The target is a type II toxin-antitoxin system RelE/ParE family toxin from Dyadobacter.

Target sequence: MARINWSEEARQDLDTIFLRLNSESLSYSKKWINDVFSKIELLEKFPNMGRTVPETRLTSIREILVGKYRVIYNVAKNNVIEIMAIRHSLRPLSEF

Starting nanobody, numbered sequentially along the chain: EVQLVESGGGLVQPGGSLRLSCAASGFSFSVSYMSWVRQAPGKGLEWIGRIDTDGDTKYNPSLESLVTISRDNSKNTLYLQMNSLRAEDTATYYCAQIYVGWTIGIDAFMYWGQGTTVTVSS

Predicted complex (target, then binder):
């Protein structure tokens, strides 16, 4: 029952990835987007389903995988989940 | 498997009202933007409008006074209320799942229903 809030960076990440995948395969880009939304819906019910992100040293910062991408989110107060960024799984998180 | 099934079409008299429904399955409806589009016989597709995850709507300016899009996330159902119908509103009406990008110009229709036909005739 958590409320989902998308950061501006995460929204831009989603657009960029969708465009790249769409240029490679229209059918895969649609599947990937639907998989993202499906897993985000699960986060509303299971905020802690993702693993902690070791780079951040914070237990509230977690990630789930969708295809080759890590969806980085924060389990905030007041039953809010903040989608912070989406990164390729082979790219380190130097900004945390 | 994504499925979008429209219903509620049929014959209606000029000046009448009609409410179309679209049952959605196979994707996360509550976090998806949805849209209605219509196609009159022998004509191209005409965008009616869209609705975001929070229920905020945007409409084709030429249809804005005639239509209302709503959603019930608990039932995975999209609705189109049409009022003051005219013969020119005769068309097949489609619901669609869309992606609306945060960056201007990134919009895409992802999946479409098979449509429901509305005929406005006396």
């Amino acid at each position: 029952m958590a409320r989902i809030n998308w950061s501006e960076e995460a929204r831009q990440d989603l657009d960029t990835i969708f465009l790249r995948l769409n240029s490679e395969s229209l059918s895969y880009s649609k599947k990937w987007i639907n998989d993202v939304f499906s897993k985000i819906e699960l986060l509303e019910k299971f905020p802690n389903m993702g693993r902690t992100v070791p780079e951040t040293r914070l237990t509230s910062i977690r990630e789930i995988l969708v295809g080759k991408y890590r969806v980085i989110y924060n389990v905030a107060k007041n039953n809010v989940i903040e989608i912070m960024a989406i990164r390729h799984s082979l790219r380190p998180l130097s900004e945390f | 498997e994504v499925q979008l099934v429209e219903s509620g079409g049929g014959l209606v008299q000029p000046g009448g009202s009609l409410r179309l429904s679209c049952a959605a399955s196979g994707f996360s409806f509550s976090v998806s933007y949805m849209s209605w589009v219509r196609q009159a016989p022998g004509k191209g597709l005409e965008w009616i409008g869209r609705i975001d995850t929070d229920g905020d709507t945007k409409y084709n300016p030429s249809l804005e006074s005639l239509v209302t899009i709503s959603r019930d996330n608990s039932k995975n159902t999209l609705y189109l209320q049409m009022n003051s119908l005219r013969a020119e509103d005769t068309a097949t009406y489609y619901c669609a799942q869309i992606y609306v990008g945060w960056t201007i110009g990134i919009d895409a229709f992802m999946y479409w229903g098979q449509g429901t036909t509305v005929t406005v005739s006396s």

All structures and effects on binding here are computed predictions, presumably reasonable but never measured.

## Round 1: position 32

Does the nanobody bind more or less avidly with Ser32 to Asp in its first binding loop, CDR1? The starting design cannot be placed reliably on the target, so the serine's partners are unknown.

Less avidly, by prediction, and the starting design stays. The variant's placement is also uncertain, so no contact explains the loss.

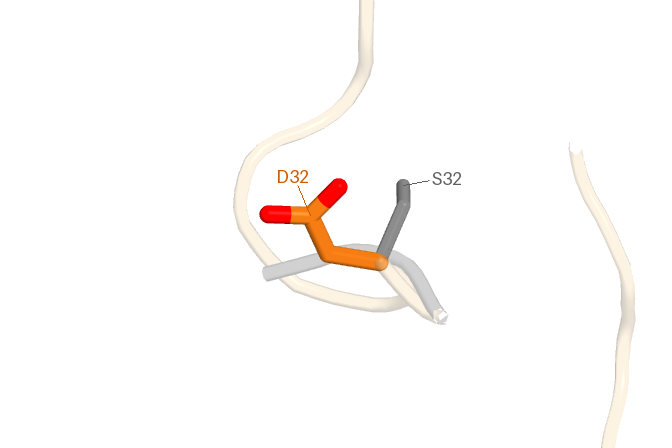
Ser32 to Asp, overlaid with the old side chain gray and the new one orange; target residues, blue in other close-ups, are too distant to draw. In every panel, a dashed line is a polar contact in that particular model; the text goes by what most predictions agree on, which may be fewer bonds.

## Round 2: position 28

Would Ser28 to Thr, at another CDR1 position with unknown partners, improve on the starting design?

No, it is predicted to be a lateral change, and serine stays. Threonine preserves the hydroxyl, which may explain the similar result, though no dependable pose emerges.

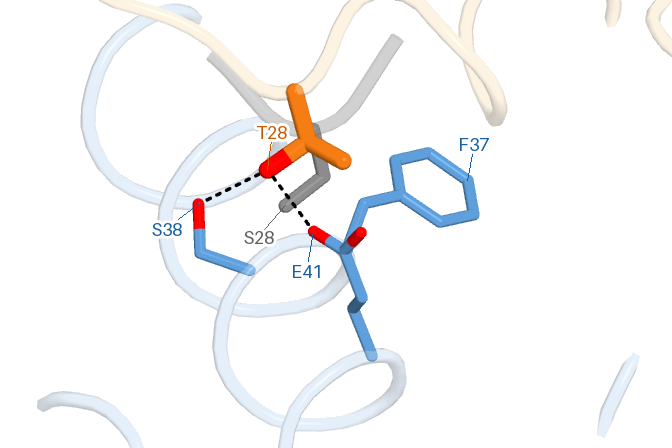
Ser28 to Thr, with target Phe37, Ser38 and Glu41.

## Round 3: position 102

In which direction does Trp102 to Asn, in the still unplaced CDR3 loop, push binding?

Downward, in the prediction, so tryptophan stays. Losing a broad aromatic surface could be the cost, but there are no reliable contacts to confirm it.

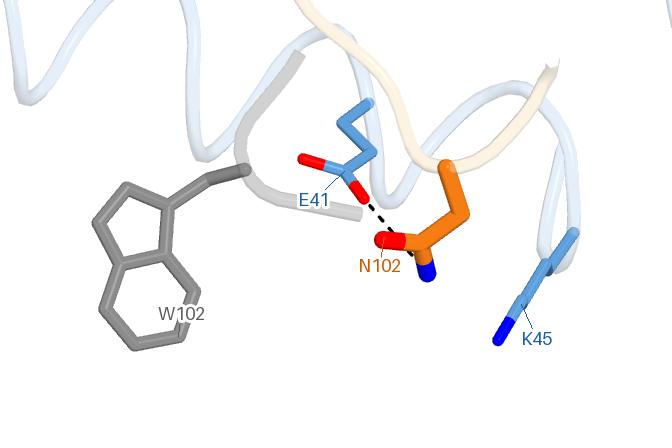
Trp102 to Asn, overlaid on the variant's pose, with target Glu41 and Lys45.

## Round 4: position 99

Is binding tighter or looser with Tyr99 to Val, at a CDR3 position whose contacts are undetermined?

Looser binding is expected, and the substitution is dropped. Valine lacks tyrosine's reach and hydroxyl, but the complex is too uncertain to show whether either matters.

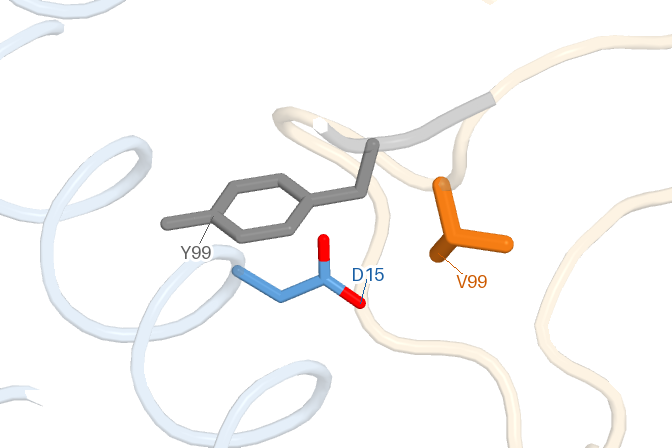
Tyr99 to Val, overlaid on the variant's pose, with target Asp15.

## Round 5: position 111

Would Tyr111 to Thr, at the end of CDR3 with no established partner, give a better binder?

No, it is a predicted setback, and the starting design remains. With neither version settled on the target, the cause is unclear.

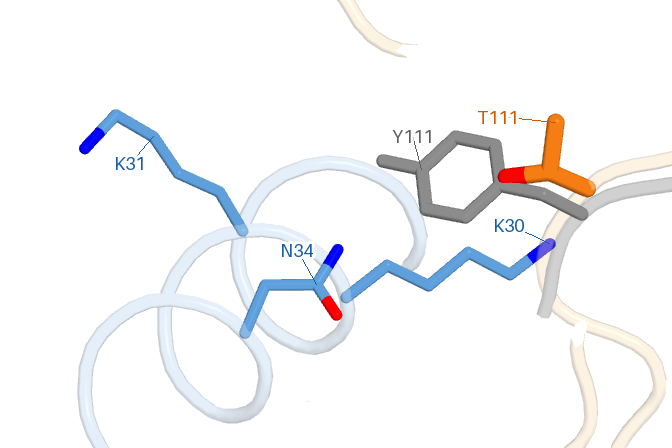
Tyr111 to Thr, with target Lys30, Lys31 and Asn34.

## Round 6: position 31

Which way does Val31 to Phe move binding, at a CDR1 position whose partners are likewise unknown?

Sharply upward, by prediction, making this the best design so far. The nanobody now has a well-defined pose, with Phe31 against target Phe37, Ile40, Glu41 and Glu44. The larger ring probably anchors CDR1 on this helix by covering hydrophobic side chains and the carbon stems of the glutamates.

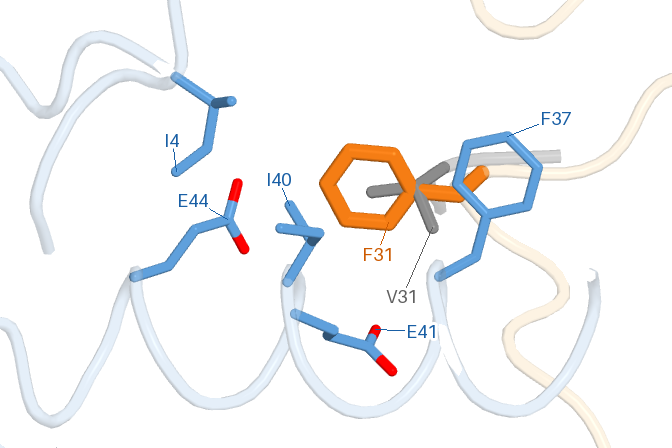
Val31 to Phe, with target Ile4, Phe37, Ile40, Glu41 and Glu44.

## Round 7: position 102

Does the Phe31 design bind more or less avidly with Trp102 to Ile? The tryptophan rests against target Trp6 and Arg11, while its backbone hydrogen-bonds to Asp15.

Far less avidly, as modelled, so tryptophan stays. The pose becomes uncertain. Since both polar asparagine and hydrophobic isoleucine fall short, the large flat ring itself may matter.

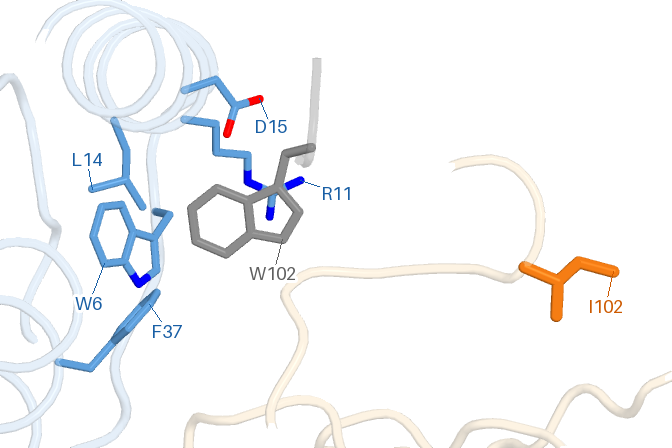
Trp102 to Ile, overlaid on the earlier pose, with target Trp6, Arg11 and Asp15.

## Round 8: position 99

Would Tyr99 to Pro improve the best design so far? The tyrosine lies among target Leu14, Phe18, Ile33 and Phe37 and hydrogen-bonds to Asp15.

No, a large setback is predicted, and tyrosine is kept. The variant has no trustworthy placement. Proline, like valine, presumably cannot fill this hydrophobic patch or replace the hydrogen bond.

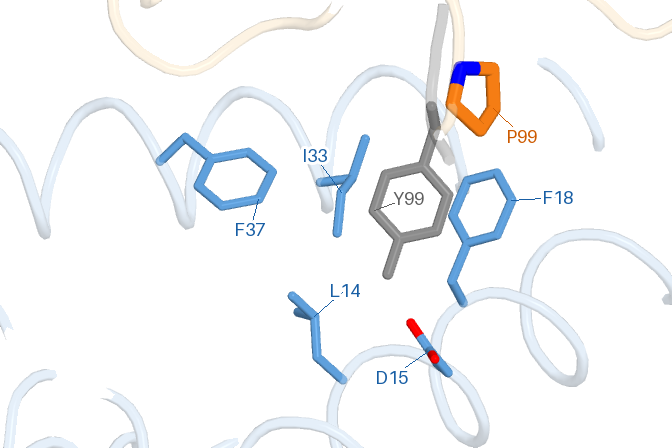
Tyr99 to Pro, overlaid on the earlier pose, with target Leu14, Asp15, Phe18, Ile33 and Phe37.

## Round 9: position 104

Where does Ile104 to Arg send binding? This CDR3 isoleucine touches target Asp15 and Leu19, and its backbone hydrogen-bonds to Asp15.

Steeply downward, in the prediction, so isoleucine remains. No clear pose survives. Although arginine might pair with the aspartate, its long charged side chain probably suits the leucine surface poorly.

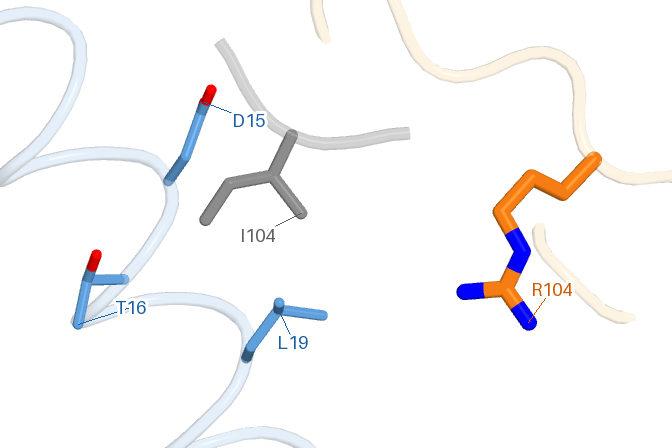
Ile104 to Arg, overlaid on the earlier pose, with target Asp15, Thr16 and Leu19.

## Round 10: position 111

Is binding stronger or weaker after Tyr111 to Ile, which replaces a ring lying against target Lys30?

Much weaker binding is predicted, and tyrosine stays. The placement again becomes unreliable. Isoleucine and threonine are both shorter and branched, and perhaps neither can cover the lysine's carbon chain as a ring does.

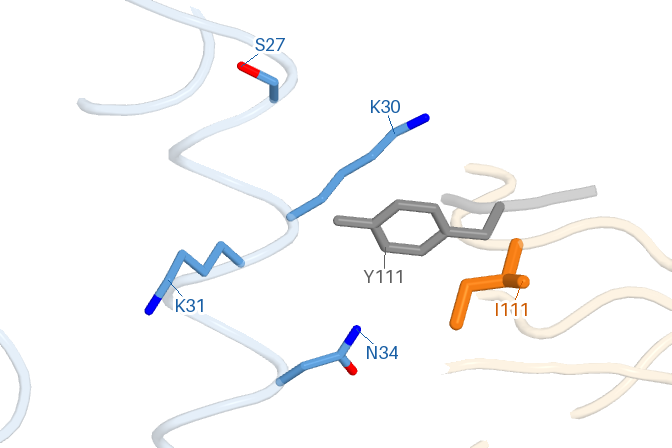
Tyr111 to Ile, with target Ser27, Lys30, Lys31 and Asn34.

## Round 11: position 28

Would the design gain from Ser28 to Asn? The serine now touches target Phe37 and hydrogen-bonds to Glu41.

No, the computed setback is large, and serine is retained. The variant cannot be positioned with confidence. Its bulkier amide may not fit where the small hydroxyl meets the glutamate.

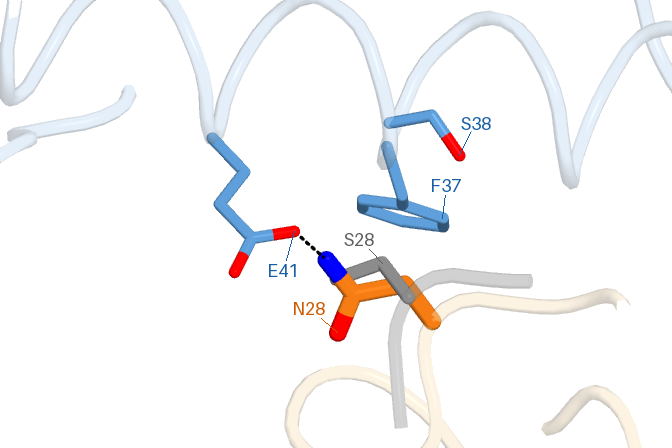
Ser28 to Asn, with target Phe37, Ser38 and Glu41.

## Round 12: position 28

In which direction does Ser28 to Thr push binding, now that Phe31 is present and the serine meets target Phe37 and Glu41?

Nowhere much; predicted binding stays put, and serine remains. Threonine keeps both interactions and also packs against Glu41, suggesting that either small hydroxyl serves. Elsewhere, binder Trp102 gains contact with target Glu8, while binder Ser30 loses its hydrogen bond to Glu41 and binder Tyr99 its contact with Phe37.

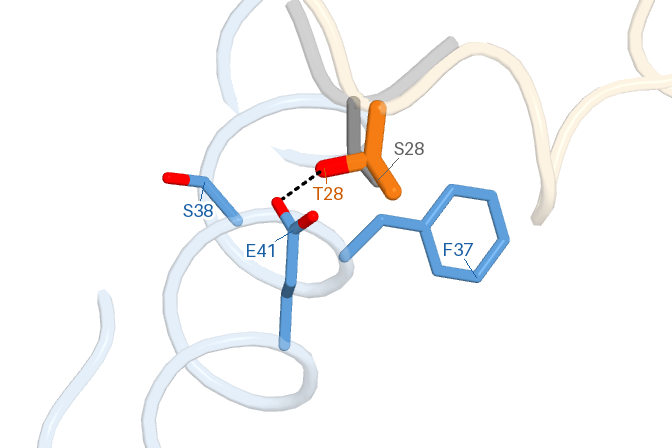
Ser28 to Thr, with target Phe37, Ser38 and Glu41.

## Round 13: position 28

Does the nanobody bind more or less avidly with Ser28 to Arg, replacing that same serine beside target Phe37 and Glu41?

Far less avidly, by prediction, and the substitution is discarded. No reliable pose remains. As with asparagine, size or geometry seems the likely problem, despite a charge that complements the glutamate.

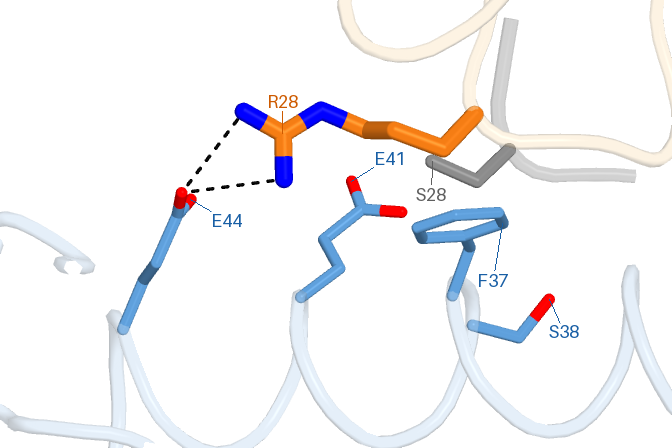
Ser28 to Arg, with target Phe37, Ser38, Glu41 and Glu44.

## Round 14: position 101

Would Gly101 to Ile improve the best design so far? This CDR3 glycine only grazes target Asp15.

Yes, an improvement is predicted, and Ile101 is carried forward with Phe31. The new side chain sits against target Asp15, Phe18 and Leu19, all contacts that binder Ile106 gives up. Binder Trp102 and Thr103 also gain contacts with target Glu8 and Asp15, respectively. The loop seems to rearrange, perhaps covering this helix more snugly from position 101.

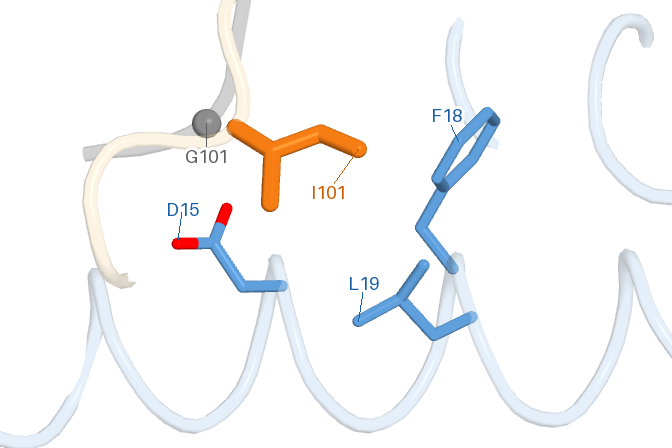
Gly101 to Ile, with target Asp15, Phe18 and Leu19.

## Round 15: position 31

Which way does Phe31 to Ile move binding? The ring currently touches target Ile4, Phe37, Ile40, Glu41 and Glu44.

Far downward, as computed, so phenylalanine stays. Isoleucine reaches only Phe37, and binder Trp102 loses contact with target Arg11. Together with the original valine, this suggests that hydrophobicity is insufficient here without the ring's breadth and reach.

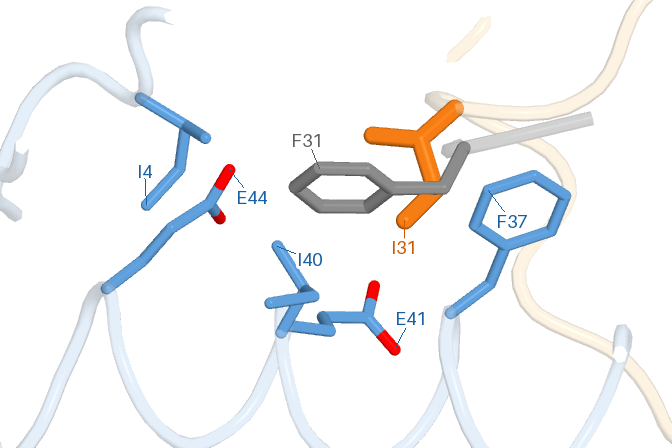
Phe31 to Ile, with target Ile4, Phe37, Ile40, Glu41 and Glu44.

## Round 16: position 108

Is binding tighter or looser with Ala108 to Tyr, where the CDR3 alanine touches target Phe18?

Tighter binding is expected, and the substitution is kept. Tyrosine retains Phe18, extends to target Asn22 and Lys30, and hydrogen-bonds to Asn22. Binder Ile104 also picks up contact with target Leu19. A ring with a polar tip probably suits this border between hydrophobic and polar surface.

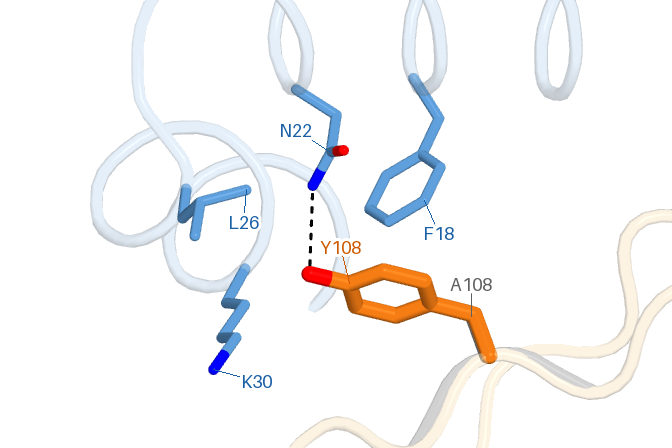
Ala108 to Tyr, with target Phe18, Asn22, Leu26 and Lys30.

## Which design ranks highest?

The nanobody combining Val31 to Phe, Gly101 to Ile and Ala108 to Tyr does. It is predicted to bind far better than the start, with a confidently modelled interface.

Final sequence: EVQLVESGGGLVQPGGSLRLSCAASGFSFSFSYMSWVRQAPGKGLEWIGRIDTDGDTKYNPSLESLVTISRDNSKNTLYLQMNSLRAEDTATYYCAQIYVIWTIGIDYFMYWGQGTTVTVSS

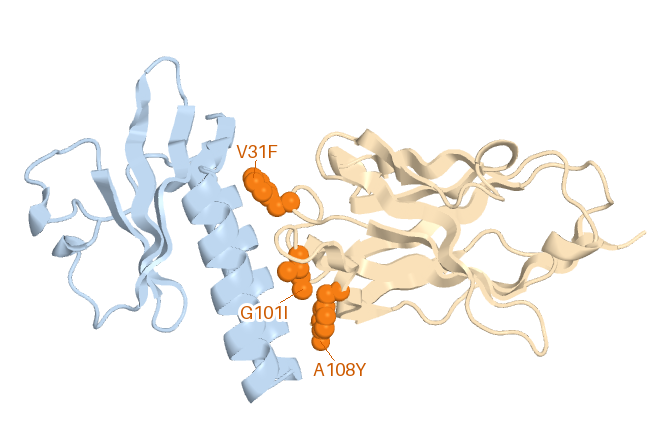
The final complex, with the target pale blue, the binder pale orange and its substituted Phe31, Ile101 and Tyr108 side chains as orange spheres.

## What does this target want from a binder?

The predictions favor broad hydrophobic packing on its helices, edged with hydrogen bonds. In CDR1, that means phenylalanine at 31 against target Phe37 and Ile40, and serine or threonine at 28 to meet target Glu41.

In CDR3, they favor Tyr99, Ile101 and Tyr108 around target Phe18, Ile104 against target Leu19, and Tyr111 against target Lys30. Target Asp15 is a polar hub, hydrogen-bonded by binder Tyr99, Thr103 and the backbone of Trp102. Tryptophan is preferred at 102, although the final contacts do not explain its ring's role.

The predictions argue against trading the rings at 31, 99, 102 or 111 for smaller side chains, placing asparagine or arginine at 28, or introducing aspartate at 32 or arginine at 104. A nearby acidic target residue is not reason enough to add a positive charge.